# Reading an antibody interface on a DUF2087 domain, one design at a time

The target is a DUF2087 domain-containing protein from Campylobacterales, and the binder is an antibody Fv with two chains, VH and VL. Every structure and every binding outcome described here comes from a structure prediction model; none was measured in a laboratory. Residues are numbered sequentially along each chain as shown, not by an antibody numbering scheme.

Target sequence: MHYQYLKNFISERVRKNDIFVPAMILFLIKNEGHGTIQEIARLLYIFDFRHDLEYYDTIVEKFAGVLLEEYNIVRREGRTYYLHTWPLNKNEIFAITKQCMEVSNGFFTNLHNPDEPLRKAS

Starting design: VH: EVQLVESGGGLVQPGGSLRLSCAASGFTLSDYIMHWVRQAPGKGLEWVASINSYSGDTYYADSVKGRFTISADTSKNTAYLQMNSLRAEDTAVYYCARTSRYYDYWFGGFDYWGQGTLVTVSS VL: DIQMTQSPSSLSASVGDRVTITCRASQSIATFLAWYQQKPGKAPKLLIYSASDLQSGVPSRFSGSRSGTDFTLTISSLQPEDFATYYCQQLYDVPLTFGQGTKVEIK

In silico complex, binder last:
């Protein structure tokens, strides 16, 4: 039942075109169900990199991680998050990965469109 | 198509200076972290410097810190490596590269590299 | 600084052989590891990113795996075009260090 709860959370609670929450879930899945604030922030920095690394530490600890804890998707022990649904089997990993990528599609679409992100900034 | 083209290599005496260029096409430079990697003749790869031209963050290997400066001109879609106080041990082929950021690549890797430009530091 | 200890430094193998190359990180780097192939006179080519994910256009005989801080590149059936030097690189923290390289030669 843990898999279905995670699947429903992504569809119901993650905002369309969000990058931070789906990226955190994907990191945890790729890193054997766990990750430190610093490790996750490095991933967010790579994808967004509009701010310094300390900003992404804050996003993980104060926003994405808080949301995921609130819905029992993760637990936190010190500075480490653990995915409650871990372990996931291969098919479940594939399905959640696809779902996270679909939710964040608009972010990546805008990133690959050289006019769209820059036009909005200028 | 993504392409990176280095230029500016050549022969220089110890203590001299060179500026390398990395002209990017097929992508916007400020959307990617750019890197310089060098390889001395017959030796392995050594990371030299990185720039995030969106945030302005720069990073350097200890062996070049204080002597080399990485920069970018986003209007020319070009990254640069200013090399000052050159030493014989700086002799290498210098590559520019970018970190992968496409939809299917969540965890990096240098997905495109230039052909390299040779820097020879010799009396 | 994170050291990447790559082994072996060179190997000889025949076409069709299974080839295994290892990298060990001096500390945790999570999955921030890439593998590159380099042929003489050419730039490196990305083979594997995120420890185990195959780059587009890379043959399926290449694979990567992770056990803690130990990373492995495997070529399941060596082909003539596969002799090259192979490098691992950690992308977790600066300096973004490479392994020393493994030269794969045909026997």
């Amino acid at each position: 039942m843990h898999y279905q709860y995670l699947k429903n959370f992504i569809s119901e609670r993650v905002r369309k075109n969000d990058i931070f929450v789906p990226a955190m879930i994907l990191f945890l899945i790729k890193n054997e169900g766990h990750g430190t604030i610093q490790e996750i922030a490095r991933l967010l920095y790579i994808f967004d990199f509009r701010h310094d690394l300390e900003y992404y530490d804050t996003i993980v600890e104060k926003f994405a991680g808080v949301l995921l804890e609130e819905y029992n998707i993760v637990r936190r022990e010190g500075r480490t998050y653990y995915l409650h649904t871990w372990p996931l089997n291969k098919n479940e990993i594939f399905a959640i990965t696809k779902q996270c990528m679909e939710v964040s599609n608009g972010f990546f679409t805008n990133l690959h469109n050289p006019d769209e992100p820059l036009r909005k900034a200028s | 198509e993504v392409q990176l083209v280095e230029s500016g290599g050549g022969l220089v005496q110890p203590g001299g200076s060179l500026r390398l260029s990395c002209a990017a096409s097929g992508f916007t430079l400020s959307d990617y972290i750019m890197h310089w990697v060098r390889q001395a003749p017959g030796k392995g790869l050594e990371w030299v410097a990185s720039i995030n031209s969106y945030s302005g963050d720069t990073y350097y290997a200890d062996s070049v810190k204080g002597r080399f400066t990485i920069s970018a001109d986003t209007s020319k879609n070009t990254a640069y490596l200013q090399m000052n106080s050159l030493r014989a041990e700086d002799t290498a082929v210098y590559y520019c590269a970018r970190t992968s950021r496409y939809y299917d690549y969540w965890f990096g890797g240098f997905d495109y590299w230039g052909q390299g430009t040779l820097v020879t530091v010799s009396s | 600084d994170i050291q990447m200890t790559q082994s072996p430094s060179s190997l000889s193998a025949s076409v069709g052989d299974r080839v295994t190359i290892t990298c060990r990180a001096s500390q945790s780097i999570a999955t921030f590891l890439a593998w590159y192939q380099q042929k003489p006179g050419k730039a490196p080519k990305l083979l594997i990113y995120s420890a185990s994910d195959l780059q587009s256009g890379v043959p399926s005989r290449f694979s990567g795996s992770r056990s803690g801080t130990d990373f492995t590149l495997t070529i399941s059936s060596l082909q003539p075009e596969d002799f090259a030097t192979y490098y691992c690189q950690q992308l977790y923290d600066v300096p973004l260090t490479f392994g020393q390289g493994t030269k794969v030669e045909i026997k």

In the starting design, VH covers a greasy surface of the target. From CDR-H2, VH Asn52 hydrogen-bonds to target Tyr45 and to the backbone of target Phe49, while VH Tyr54 lies against target Phe49 and Arg50. From CDR-H3, VH Tyr103, Trp106 and Phe107 reach target residues including Leu26, Phe27, Met101 and Phe108. VL sits over target helices, where VL Phe32 packs among Phe27, Arg42, Leu43 and Ile46, and VL Asp53 and Asp93 form salt bridges with Lys30 and Arg42. This design is the first running best.

## 1. VH position 103

What happens beside target Phe108 when the CDR-H3 replacement VH Tyr103→Arg trades a ring for a long, charged chain? Predicted affinity increases, and this design becomes the running best. Tyr103 hydrogen-bonds to the backbone of target Met101 and packs on Met101 and Phe108; Arg103 keeps only the Phe108 packing. The whole pose shifts, moving VH Phe107 from target Phe27 toward Ile46 and bringing VL Thr31 onto Lys30. These contacts don't clearly explain the gain.

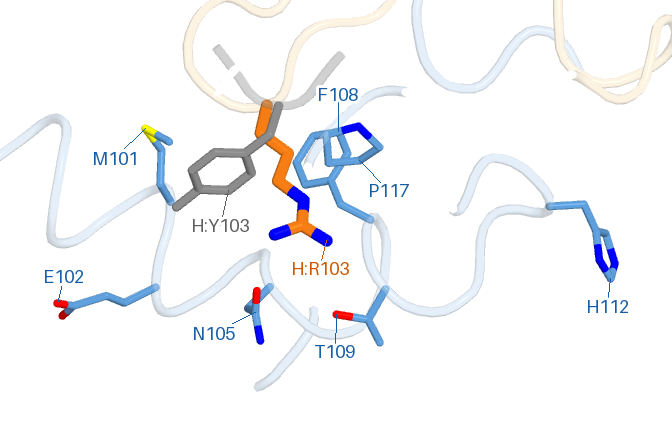
The replacement VH Tyr103→Arg, with the old side chain gray, the new one orange and target residues, including Met101 and Phe108, blue. Only one of the repeated predictions is pictured each time, with dashes for its possible hydrogen bonds; a bond that most other predictions lack is treated as absent in the text.

## 2. VH positions 54 and 105, VL position 50

Can smaller or greasier side chains serve at VH Tyr54→Val (CDR-H2), VH Tyr105→Val (CDR-H3) and VL Ser50→Leu (CDR-L2)? This design ranks far lower, and the running best stays. Before the change, Tyr54 packs on target Phe49 and Arg50, Tyr105 only grazes Phe47, and the backbone of Ser50 hydrogen-bonds to Lys30. The model finds no reliable placement for the new version. Losing the Tyr54 ring may contribute, but the three replacements can't be separated.

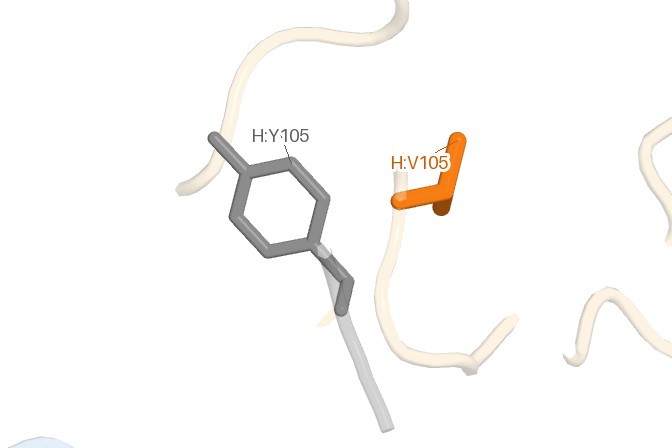
The replacement VH Tyr105→Val, with no target residue close enough to be drawn.

## 3. VH positions 32 and 106, VL position 31

How much do three modest changes matter: VH Tyr32→Phe (CDR-H1), VH Trp106→Tyr (CDR-H3) and VL Thr31→Val (CDR-L1)? Predicted affinity is essentially unchanged, so the running best stays. Phe32 gives up a hydrogen bond and packing with target Asn113, keeping only a light touch on Phe49. Tyr106 moves from Leu26 to Lys30, while Val31 holds Lys30 and adds Asn31. Gains and losses may offset each other, though no replacement is tested alone.

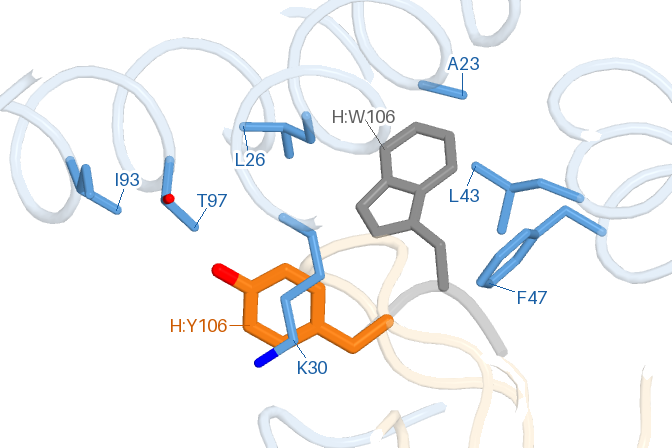
The replacement VH Trp106→Tyr near target Leu26, Lys30, Leu43 and Phe47.

## 4. VH position 52

Could the small, polar threonine of VH Asn52→Thr stand in for asparagine in CDR-H2? It is expected to reduce affinity sharply, and the running best stays. Asn52 hydrogen-bonds to target Tyr45 and to the backbone of Phe49, and also packs on Phe49. With Thr52 the model settles on no dependable pose. Threonine is polar but lacks the amide group, which is a likely reason.

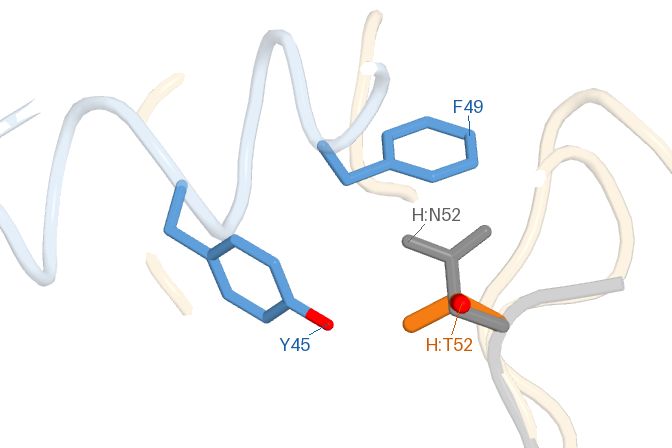
The replacement VH Asn52→Thr, laid onto the earlier design's pose, near target Tyr45 and Phe49.

## 5. VH positions 101 and 107

In CDR-H3, what if VH Arg101→Tyr swaps charge for a ring while VH Phe107→Met swaps a ring for a flexible chain? The design ranks far lower and is set aside. Arg101 hydrogen-bonds to the backbone of target Phe47 and packs on Phe49 and Leu111; Phe107 packs on Leu43, Ile46 and Phe47. No trustworthy new contacts can be read. Both old side chains are well engaged, so either loss, or both, could be responsible.

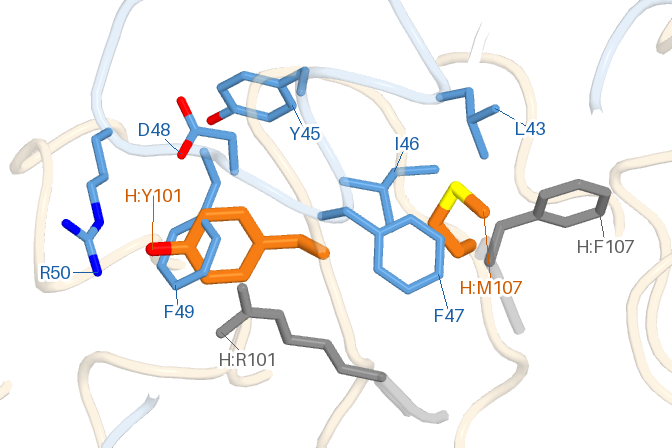
The replacements VH Arg101→Tyr and Phe107→Met, laid onto the earlier design's pose, near target Leu43, Ile46, Phe47 and Phe49.

## 6. VH positions 32, 102 and 105

Does VH tolerate VH Tyr32→Lys in CDR-H1 together with VH Tyr102→Phe and VH Tyr105→Ser in CDR-H3? Predicted affinity decreases greatly, leaving the running best in place. Tyr32 contacts target Asn113, Tyr102 packs on Glu116, and Tyr105 only brushes Phe47. The new pose is too uncertain to interpret, and nothing shows which replacement does the harm.

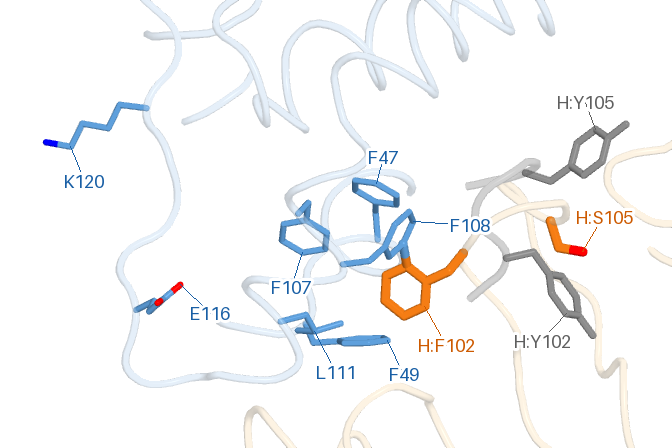
The replacements VH Tyr102→Phe and Tyr105→Ser near target Phe47, Phe108, Leu111 and Glu116.

## 7. VH position 103 again

Target Phe108 is aromatic, so would an aromatic partner, VH Arg103→Phe in CDR-H3, suit it? This replacement is expected to reduce affinity strongly, and the running best keeps Arg103. Arg103 packs on Phe108, whereas Phe103 yields no confident placement. Both tyrosine and arginine carry polar groups that phenylalanine lacks, so this spot may disfavor a purely greasy side chain.

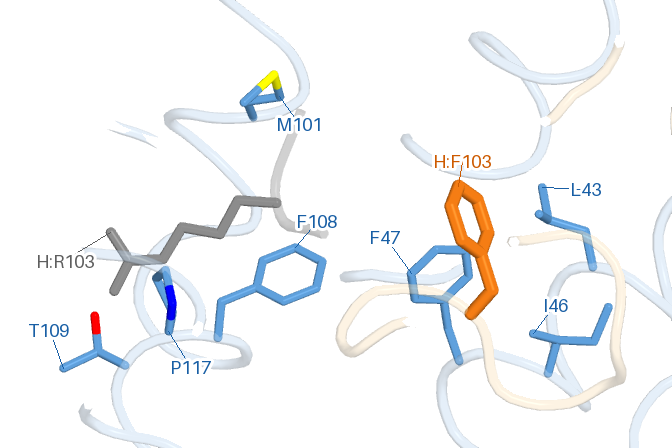
The replacement VH Arg103→Phe, laid onto the earlier design's pose, near target Phe47, Met101 and Phe108.

## 8. VH position 102, VL position 28

Target Glu116 is acidic: does VH Tyr102→Arg (CDR-H3) help when paired with VL Ser28→Met (CDR-L1)? The design ranks far lower, and the running best stays. Tyr102 packs on Glu116, and Ser28 lightly touches Glu39. The model gives no reliable view of either new side chain. Opposite charges at position 102 look promising on paper, so the contacts leave this result unexplained.

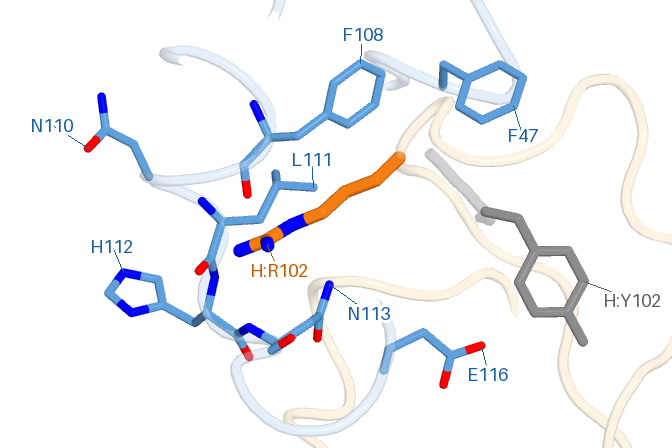
The replacement VH Tyr102→Arg, laid onto the earlier design's pose, near target Phe108, Leu111, Asn113 and Glu116.

## 9. VH positions 32 and 102, VL position 52

And if the same VH Tyr102→Arg comes instead with VH Tyr32→Phe (CDR-H1) and VL Ser52→Asn (CDR-L2)? Now predicted affinity increases, and all three replacements carry forward in a new running best. Arg102 still packs on target Glu116 and adds a salt bridge to it. Phe32 loses its contacts with Asn113, while Asn52 in VL keeps the hydrogen bond to Lys30. The new charge pairing plausibly helps, though the three changes arrive together.

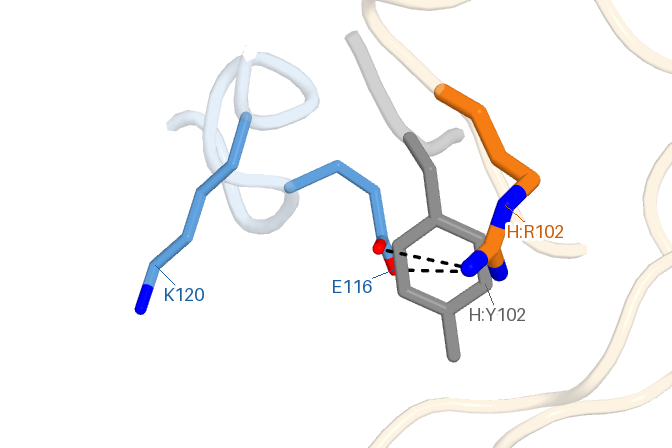
The replacement VH Tyr102→Arg near target Glu116 and Lys120.

## 10. VL positions 29 and 31

What do two valines do in CDR-L1, through VL Ile29→Val and VL Thr31→Val? The design ranks higher and becomes the running best with both. Position 29 has no steady target contact before or after, and position 31 packs on target Lys30 either way. Elsewhere, VH Tyr105 gains a hydrogen bond to the backbone of Ile19, while VH Arg101 loses Leu111 and VL Ala30 loses Phe27. The local contacts barely change, so the cause stays open.

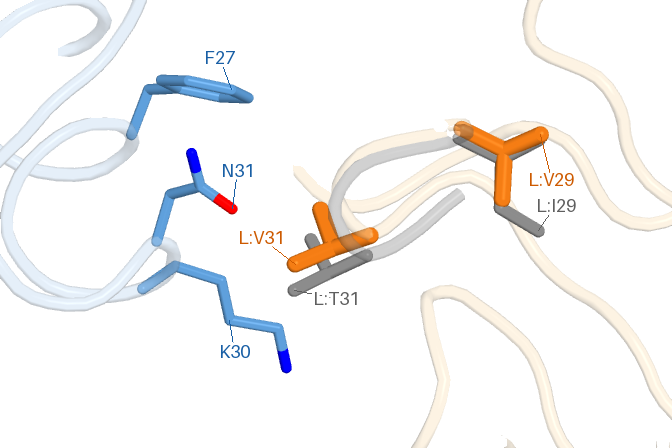
The replacements VL Ile29→Val and Thr31→Val near target Phe27, Lys30 and Asn31.

## 11. VH position 55, VL positions 32 and 91

Can VL Phe32→Arg (CDR-L1) work alongside VH Ser55→Gln (CDR-H2) and VL Leu91→Ala (CDR-L3)? It is expected to reduce affinity severely, and the running best stays. Phe32 packs on target Phe27, Arg42, Leu43 and Ile46; Ser55 and Leu91 make only slight contacts. No dependable pose emerges. An arginine here would put positive charge near Arg42 in a greasy pocket, a likely problem, but not an isolated one.

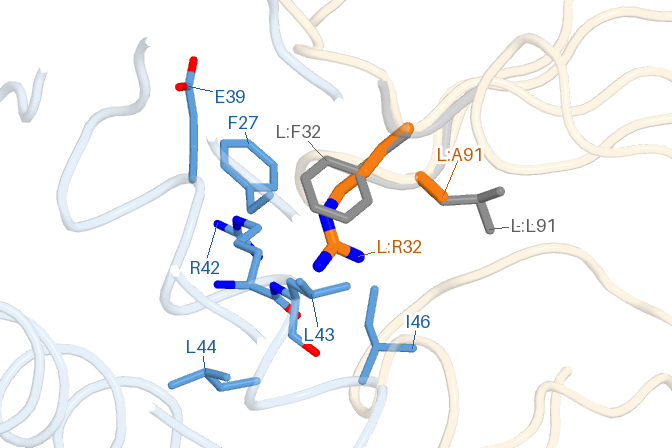
The replacements VL Phe32→Arg and Leu91→Ala, laid onto the earlier design's pose, near target Phe27, Arg42, Leu43 and Ile46.

## 12. VH positions 55 and 100, VL position 92

What follows from VH Ser55→Glu (CDR-H2), VH Ser100→Gly (CDR-H3) and VL Tyr92→Phe (CDR-L3)? Predicted affinity decreases, so the running best remains. Glu55 gains packing on target Arg50 and His51. Phe92 keeps its backbone hydrogen bond to Arg42 but no longer packs on that residue. At a distance, VH Asp57 loses its hydrogen bond to Tyr45 and VH Tyr105 loses Ile19. Those losses may outweigh the gain, whichever replacement causes them.

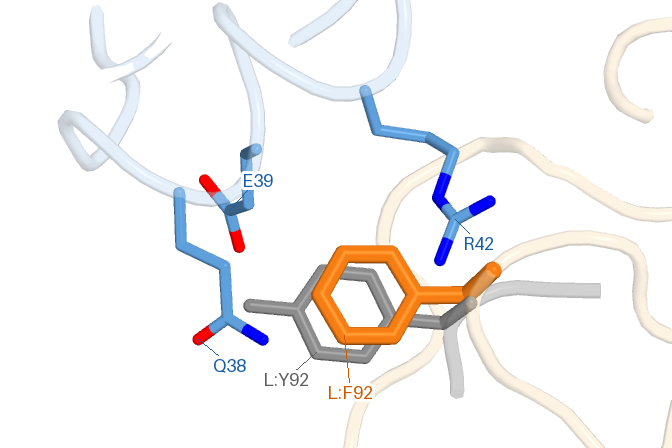
The replacement VL Tyr92→Phe near target Gln38, Glu39 and Arg42.

## 13. VH positions 105 and 107

How much of CDR-H3's bulk is needed, if VH Tyr105→Gly and VH Phe107→Leu trim it? This design ranks lower, and the running best stays. Tyr105 now packs on target Ile19, Ala23, Leu26, Phe47, Met101 and Phe108, with hydrogen bonds to Ser104 and the backbone of Ile19. Gly105 only grazes Leu43 and Phe47, and Leu107 merely touches Ile46. Glycine has no side chain to fill that space, a probable cause, though Leu107 may share it.

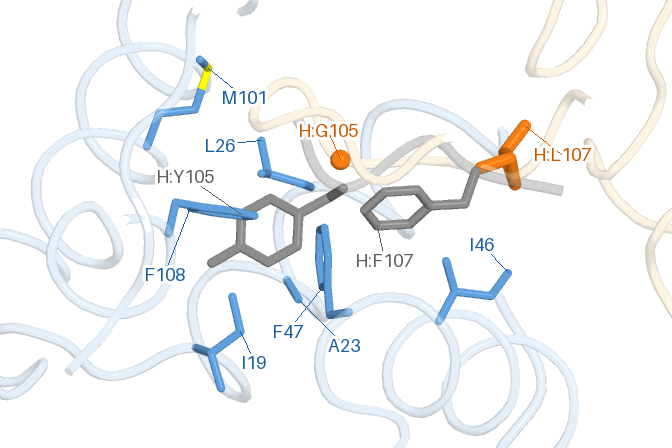
The replacements VH Tyr105→Gly and Phe107→Leu near target Ile19, Leu26, Phe47, Met101 and Phe108.

## 14. VH position 52 again

If target Tyr45 and Phe49 are both aromatic, might VH Asn52→Phe in CDR-H2 suit them? Affinity is predicted to fall greatly, and the running best keeps Asn52. Phe52 does pack on both rings, but the hydrogen bonds to Tyr45 and the Phe49 backbone disappear. VH Tyr105 also loses its contacts with Ile19 and Ala23. Phenylalanine's side chain can't hydrogen-bond in asparagine's place, which probably matters more than the added packing.

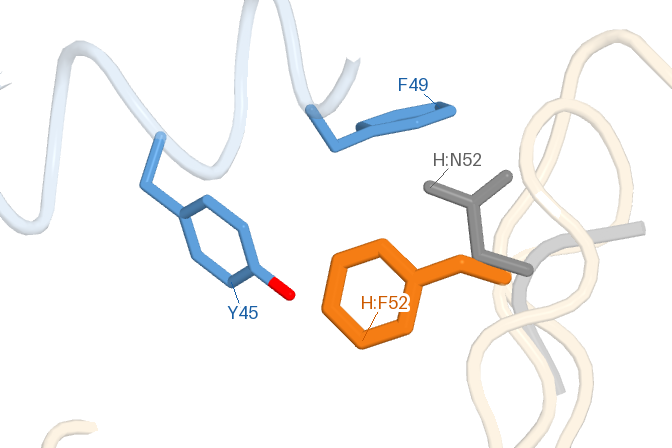
The replacement VH Asn52→Phe, with the old binder laid onto the new pose, near target Tyr45 and Phe49.

## 15. VH positions 31, 101 and 103

Can grease replace charge when VH Asp31→Leu (CDR-H1) joins VH Arg101→Tyr and VH Arg103→Asn (CDR-H3)? The design is expected to reduce affinity, and the running best is unchanged. Leu31 gains packing on target Phe49. Tyr101 keeps Phe49 but drops the hydrogen bond to the Phe47 backbone, and the shorter Asn103 only skims Met101 and Phe108, losing Leu118. The lost arginine contacts are a reasonable explanation, shared between two positions.

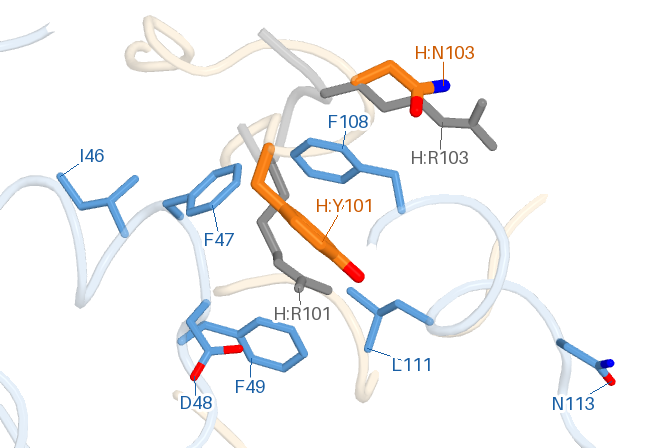
The replacements VH Arg101→Tyr and Arg103→Asn near target Phe47, Phe49, Phe108 and Leu111.

## The final design

The overall best is the design with the two VL valines from section 10, which also carries the replacements from sections 1 and 9. It ranks far higher than the starting design, and its modelled interface is held with moderate confidence.

Final design: VH: EVQLVESGGGLVQPGGSLRLSCAASGFTLSDFIMHWVRQAPGKGLEWVASINSYSGDTYYADSVKGRFTISADTSKNTAYLQMNSLRAEDTAVYYCARTSRRRDYWFGGFDYWGQGTLVTVSS VL: DIQMTQSPSSLSASVGDRVTITCRASQSVAVFLAWYQQKPGKAPKLLIYSANDLQSGVPSRFSGSRSGTDFTLTISSLQPEDFATYYCQQLYDVPLTFGQGTKVEIK

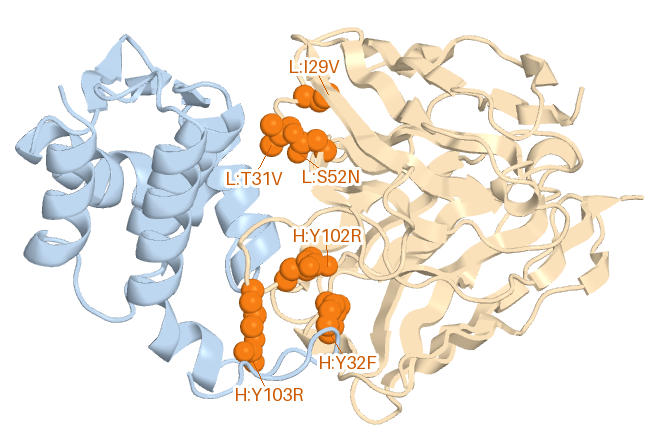
The whole final complex, with the target pale blue, the binder pale orange and the side chains that differ from the start shown as orange spheres.

## What this target wants from a binder

The predictions most clearly favor asparagine at VH 52, where it hydrogen-bonds to Tyr45 and the Phe49 backbone: threonine and phenylalanine, each tried alone, both rank far lower. At VH 103 they favor arginine over tyrosine, and disfavor phenylalanine.

Other lessons come from combined replacements and are less certain. VH 105 appears to want tyrosine, which fills the greasy pocket around Leu26, Phe47 and Met101 and also hydrogen-bonds; valine, serine and glycine all appear in lower-ranked designs. Phenylalanine at VH 107 and arginine at VH 101 show the same pattern. Arginine at VH 102 can pair with Glu116, but its success depends on what accompanies it. On VL, an aromatic at 32 suits the pocket beside Arg42, while Asp53 and Asp93, never varied, match the charges of Lys30 and Arg42.

The predictions therefore advise against trimming the CDR-H3 aromatics, giving up the hydrogen bonds of VH Asn52 for packing alone, or placing positive charge beside Arg42.